A tyrosine on a loop of the target, a MORN repeat-containing protein from Eubacteriales, lay against the second and fourth helices of an 87-residue minibinder. The site also took in an aromatic patch and a helix bearing positive charges. All structures and binding effects described here were predicted by computation, and none was measured experimentally.

Target sequence: MEILSSSEVISKGVEFIGEVCFSGEYGEQVYTKEDYEGGVPIEGILYEKYENGNLAYYAFYHEGIPQGQRVRFYPSGRVKSYCIMDAGTVDGYYTEWYENGNIKCTKYCKYGLTIQMKEYDIQGNIAAEKKELKDSEKSIFEKRKRLYG

Starting binder sequence: GEEEFLRYYEEVVDSMEDLGMLISIADAVAEREELSPEQKANIMAVLLRQAAEKGLFFDRGQLRVFFEGFLRKIGKYSEEIVEDFFR

Folding the sequences together gives this model.
């Protein structure tokens, strides 16, 4: 897990304060300008800051779709969550922390669904667990796996 | 019925961490022949609020575009329906 520093994100990225628009059938693709004005899809690092100047998140985009690291922060600057995006969905391990730095949950995700999960209380005790896909999830999982696998 | 389909997809949305799977859900709801367009719109509205509460959308603009896209897909688009969703 190689989280970028704030200075690195700011120096290499584009801040979300300018205009963006959304394209695609469901608005899943992010552009720097309105689509009808010849806008371009976001490429590289996009970030946003809290009012106090600390990063709220940064994410990597390829052709306007999340691809690579997506990292969220608390207003304090502590890491809130970390994952890797593949073609707009979380792929592999997703980790979230409490602000005190204790693990809040870990998830293993494929094709946009959480396959396995452990959730912890603030003292580090397991509070919830998912060991496998639910039956309700299997059909949509297999459909998506066929499309993107 | 409608309530059973909603519970099913609420469970799926609860397990998501991104917008990508929501697209697959929207397509699946749209393809349900046993649901009326109004039922599809109601189901999607609930799921989108749930997804928005999880922070899955870039912002309210993306949420709006998503819902509009879905409504157009099922032939139910109107400004009144969209504005009611955000009321």
């Amino acid at each position: 897990m190689e989280i970028l520093s704030s200075s690195e994100v700011i120096s290499k990225g584009v801040e979300f304060i300018g205009e963006v628009c959304f394209s695609g059938e469901y608005g899943e693709q992010v552009y720097t300008k309105e689509d009808y004005e010849g806008g371009v899809p976001i490429e590289g690092i996009l970030y946003e800051k809290y009012e106090n100047g600390n990063l709220a998140y940064y994410a990597f985009y390829h052709e306007g779709i999340p691809q690579g690291q997506r990292v969220r922060f608390y207003p304090s600057g502590r890491v809130k969550s970390y994952c890797i995006m593949d073609a707009g969905t979380v792929d592999g391990y997703y980790t979230e922390w409490y602000e005190n730095g204790n693990i809040k949950c870990t998830k293993y995700c494929k094709y946009g669904l959480t396959i396995q999960m452990k959730e912890y209380d603030i003292q580090g005790n397991i509070a919830a667990e998912k060991k496998e896909l639910k039956d309700s999830e299997k059909s949509i999982f297999e459909k998506r796996k066929r499309l993107y696998g | 019925g409608e309530e059973e389909f909603l519970r099913y997809y609420e469970e799926v949305v609860d397990s998501m961490e991104d917008l990508g799977m929501l697209i697959s859900i929207a397509d699946a709801v749209a393809e349900r022949e046993e649901l009326s367009p109004e039922q599809k719109a109601n189901i999607m509205a609930v799921l989108l609020r749930q997804a928005a509460e999880k922070g899955l959308f870039f912002d309210r603009g993306q949420l709006r575009v998503f819902f509009e896209g879905f409504l157009r897909k099922i032939g139910k688009y109107s400004e009144e329906i969209v504005e009611d969703f955000f009321r």

The first variant combined E31F in helix 2 with F66Y in helix 4, and the modelled interaction became much weaker. Originally, E31 formed a salt bridge with target K143, and F66 rested against that loop tyrosine, target Y26. The variant could not be placed reliably on the target, so no new contacts explained the loss.

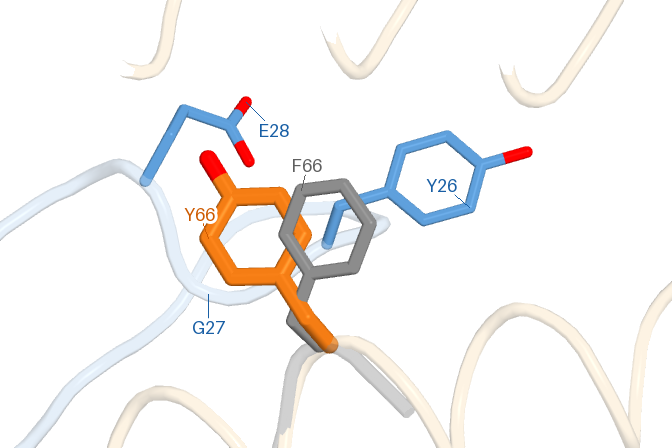
F66Y beside target Y26, G27 and E28, with the old side chain gray, the new one orange and target residues blue. Here and below, any dashes link polar atoms that lie close in one sampled model; the description keeps to bonds found in a majority of the models.

With A28D in helix 2 and G61R in helix 4, the modelled interaction grew much stronger. Where alanine had made no steady contact, D28 formed a salt bridge with target K143. R61 lay against target F22, which glycine had only grazed, and hydrogen-bonded to the backbone of target V20. Either added anchor could have contributed, and both were carried forward in the best design so far.

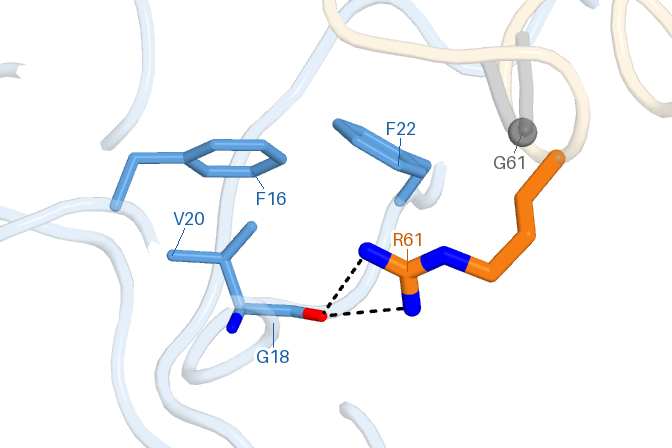
G61R with target F16, G18, V20 and F22.

E17I and D18S, in the loop after helix 1, weakened the modelled interaction. Isoleucine made nonpolar contacts around target V90 and Y94, but the salt bridge to target K107 and a backbone hydrogen bond to target R70 were gone. S18 bonded to the target backbone at G88 instead of V90. The extra packing apparently did not repay the lost polar contacts.

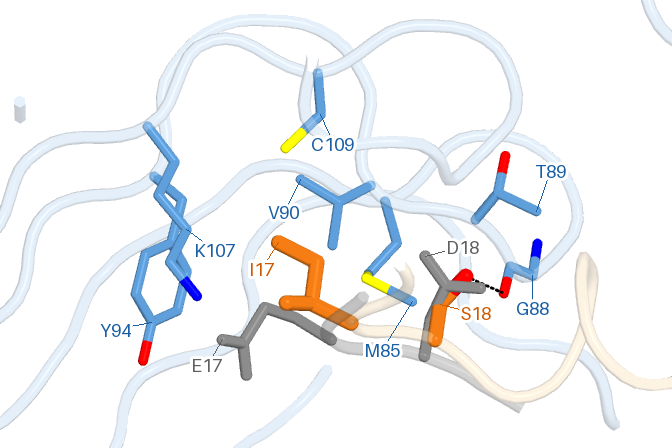
E17I and D18S among target G88, T89, V90, Y94 and K107.

A variant carrying F58H, Q62V and F70V gave a far weaker modelled interaction. In the loop before helix 4, F58 had covered the hydrophobic patch of target F16, F22, V30, L46 and Y57, whereas the more polar histidine reached only F16 and Y57. In helix 4, V62 could not reproduce glutamine's hydrogen bond to the backbone of target G27, though V70 still met target Y26. Lost packing and lost bonding probably both mattered.

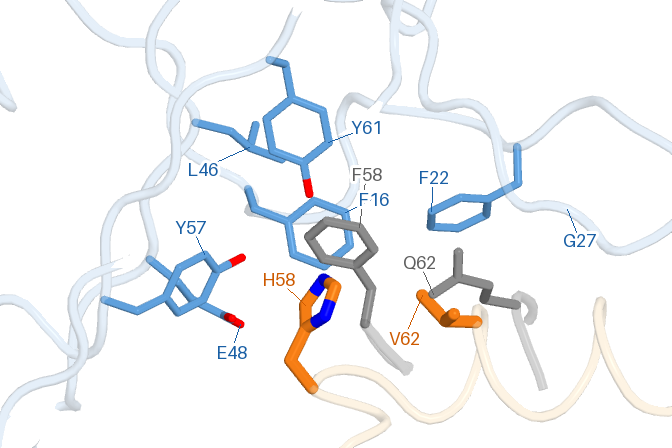
F58H and Q62V with target F16, F22, G27, L46 and Y57.

D18N, E33P and F58L, all in loops, left the modelled interaction essentially unchanged. Leucine touched the same patch residues as phenylalanine, suggesting that a ring was dispensable there. N18 moved its hydrogen bond from the backbone of target V90 to that of G112, and binder position 33 had no lasting contact in either form. These mutations were not kept.

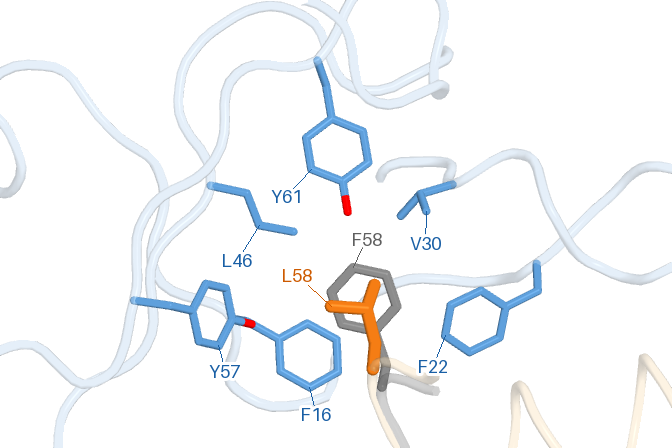
F58L against target F16, F22, V30, L46 and Y57.

When D18N was paired with I23K in helix 2, the modelled interaction got weaker. K23 added a salt bridge to target E25 while still touching target Y26 and E28. However, N18 lost the bond to target V90, and the backbone of binder G20 let go of target R144. A new salt bridge thus did not guarantee a net gain.

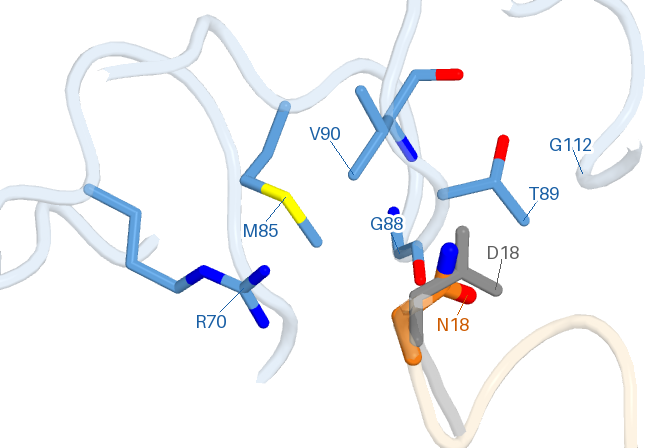
D18N near target M85, T89 and V90.

The modelled interaction also weakened with E11Q in helix 1 and E31W. Position 11 only brushed target K134 and S136 before and after, while tryptophan gave up the salt bridge to target K143 and found no steady partner. That lost charge pair was the likelier cause.

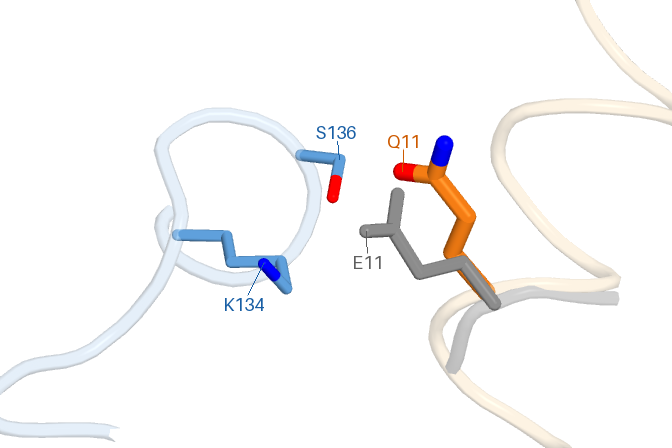
E11Q beside target K134 and S136.

L19I and M21A, at the start of helix 2, made no appreciable difference to the modelled interaction. I19 still leaned on target E28. Alanine retained target G112 and R144 but lacked methionine's reach to L113 and I140. Contacts shifted elsewhere, perhaps compensating, and the best design so far stayed as it was.

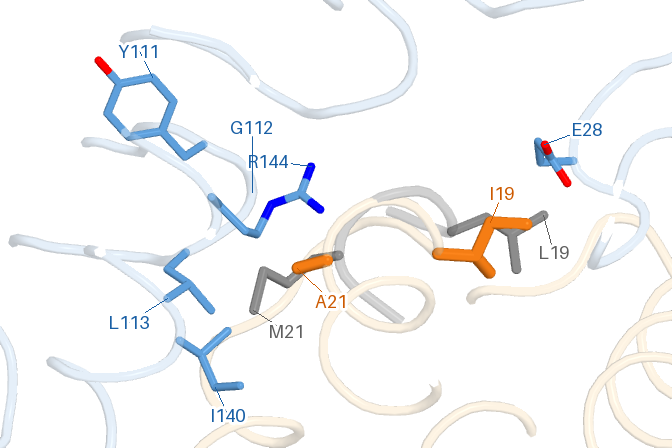
M21A and L19I with target E28, G112, L113, I140 and R144.

Combining V12A in helix 1 with D18L and F58L made the modelled interaction much weaker. Alanine lost valine's packing against target E137 and I140, L18 could not hydrogen-bond through its side chain to target V90, and L58 covered less of the patch. Since F58L had been tolerated earlier, the other mutations seemed more likely responsible.

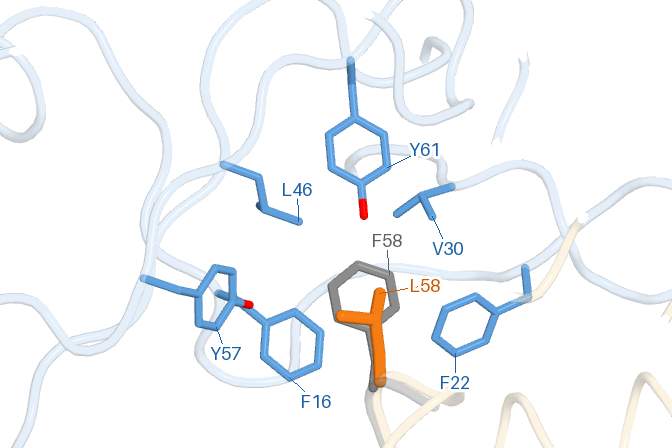
F58L facing target F16, F22, V30, L46 and Y57.

E11W, G20L and K73H together weakened the modelled interaction sharply. In helix 2, G20 had made a backbone-to-backbone hydrogen bond with target G88, which vanished with leucine, possibly because of its bulk. In helix 4, histidine replaced the salt bridge to target E25 with a hydrogen bond. W11 settled against target K134, apparently without making up the difference.

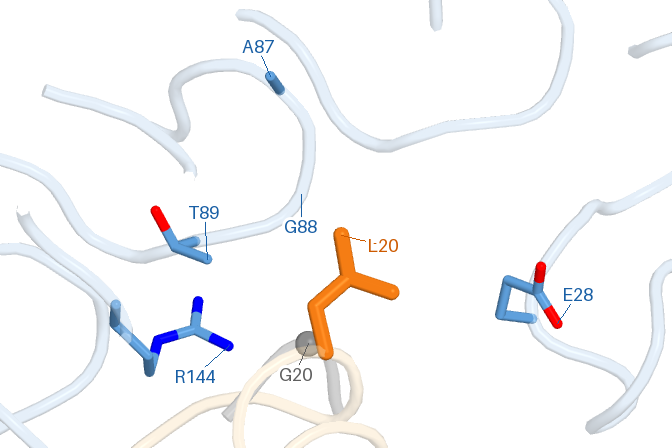
G20L among target E28, G88, T89 and R144.

Next came D28E and the loop mutation D59S, which yielded a weaker modelled interaction. The longer glutamate preserved the salt bridge to target K143, and serine rested on target F16, which aspartate had scarcely reached. These contacts did not explain the decline.

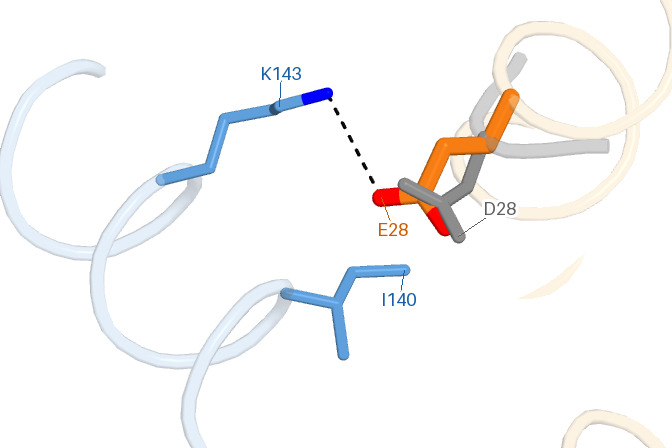
D28E beside target I140 and K143.

With F66I and K73F, both in helix 4, the modelled interaction became far weaker. Isoleucine hardly reached target Y26, and phenylalanine could not pair with the charge of target E25. Binder L19 and M21 lost contacts too. The pair seemed to loosen both the aromatic and the electrostatic hold on the tyrosine loop.

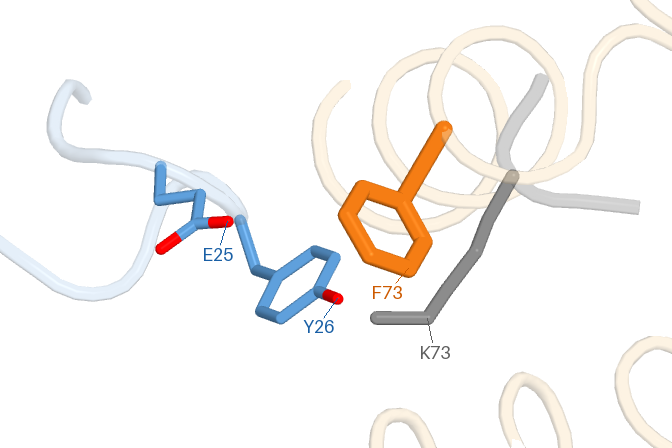
K73F near target E25 and Y26.

M16V, F58L and F86M strengthened the modelled interaction. V16, in a loop, only skimmed target G112 and L113, L58 held most of the hydrophobic patch, and M86 in helix 5 made no steady contact. The benefit may have been indirect, since binder M21 now met target Y111, binder I25 met target I140, and binder D59 met target F16. No single mutation could be credited, and all three joined the best design so far.

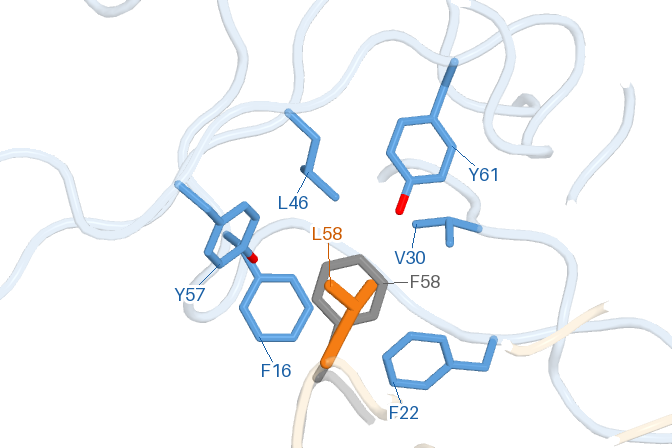
F58L with target F16, F22, L46 and Y57.

The modelled interaction held roughly level with G20E and D59L. E20 traded the backbone bond to target G88 for a salt bridge with target R144, so glycine was evidently not essential. L59 spread across the hydrophobic patch, but helix 1 lost contacts with target I140 and T114. Gains and losses may have cancelled, and neither mutation was retained.

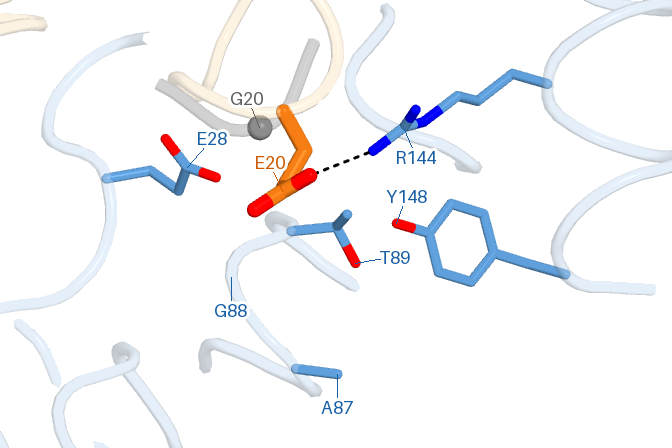
G20E near target G88, T89 and R144.

The loop mutations E17K, L58V and D59N produced a weaker modelled interaction. K17 kept its backbone bonds but put a positive charge beside target K107, where a salt bridge had been. The shorter V58 no longer reached target L46 or Y57, and N59 lost target F16. Repulsion and thinner packing were both plausible causes.

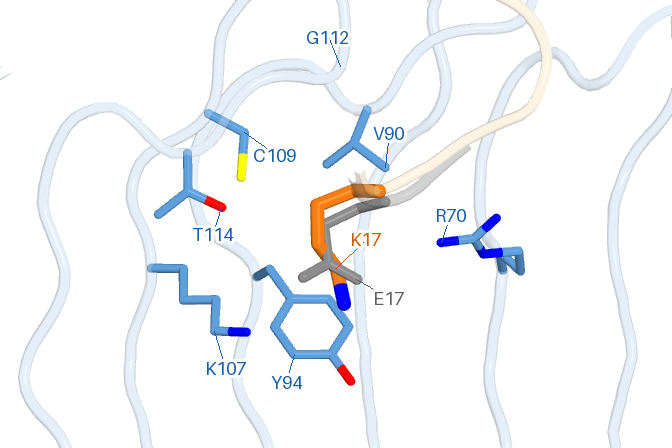
E17K among target R70, V90, Y94, K107 and G112.

After Y9F and E11K in helix 1 and G69N in helix 4, the modelled interaction was about the same. F9 lost touch with target I140, and K11 gave up hydrogen bonds to target K134 and S136. N69 may have offset this by bonding to the backbone of target E25 and lying against target Y26. The variant was set aside.

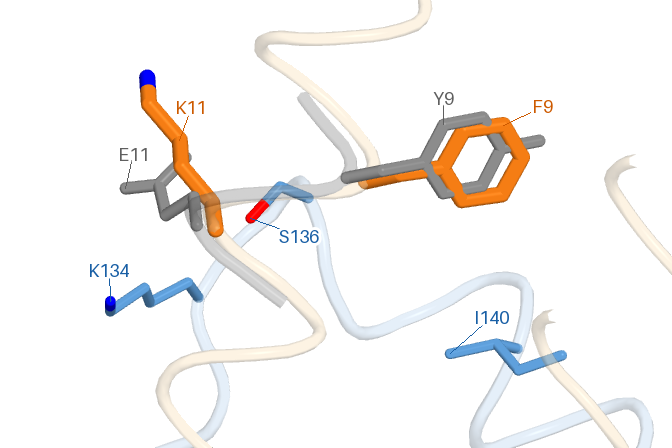
E11K and Y9F with target K134, S136 and I140.

S15Q in helix 1 and I25V in helix 2 made the modelled interaction stronger. Glutamine kept the backbone bonds to target T114 and a hydrogen bond to target K130, exchanging serine's other bonds for packing against target K130 and E137. V25 still touched target I140, and binder E17 gained a bond to target T114. Glutamine's longer reach may have helped, though it was never tried alone. Both mutations were kept.

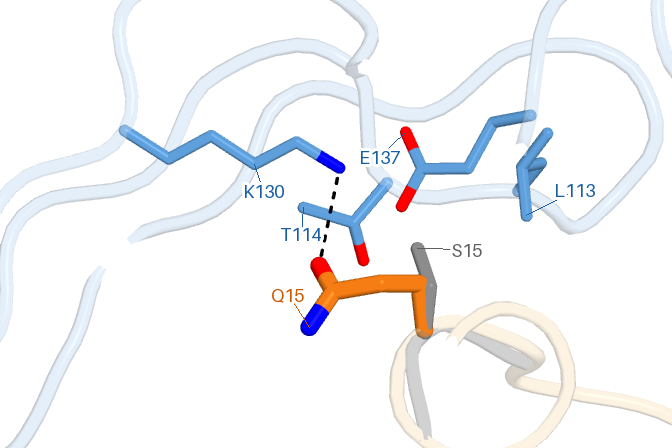
S15Q beside target L113, T114, K130 and E137.

That variant was the best overall, with a modelled interaction far stronger than the start's. It carried S15Q, M16V, I25V, A28D, F58L, G61R and F86M.

Final binder sequence: GEEEFLRYYEEVVDQVEDLGMLISVADDVAEREELSPEQKANIMAVLLRQAAEKGLFLDRRQLRVFFEGFLRKIGKYSEEIVEDFMR

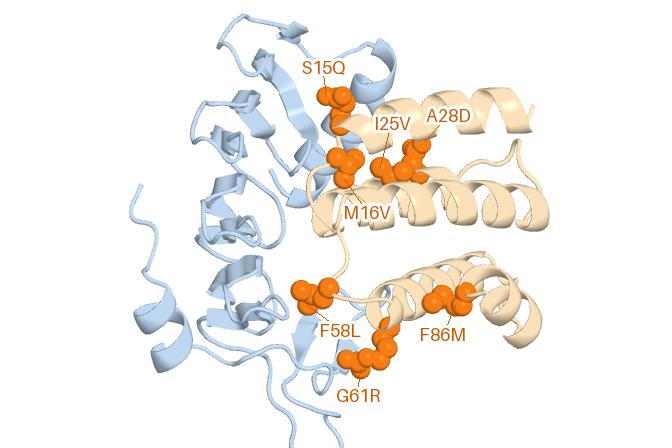
The whole final complex, with the target pale blue, the binder pale orange and side chains that differ from the start as orange spheres.

The predictions favored hydrophobic packing bordered by matched charges, although mutations always came in groups, so each position's role remained an inference. Target Y26 was best served by aromatic binder residues at 66 and 70, with binder K73 paired to target E25. The patch around target F16 and F22 suited leucine or phenylalanine at binder position 58, with binder R61 and Q62 bonding to nearby target backbone. Acidic side chains were favored at binder position 17, facing target K107, and at 28 and 31, facing target K143. Binder Q15 and D18 supplied hydrogen bonds, and binder V12 and V25 covered target I140.

The predictions disfavored variants that removed or reversed those charge pairs, put histidine or valine at binder position 58, shortened binder V12, or placed leucine at binder positions 18 or 20. Added hydrophobic bulk was generally a poor predicted exchange for an existing salt bridge or hydrogen bond.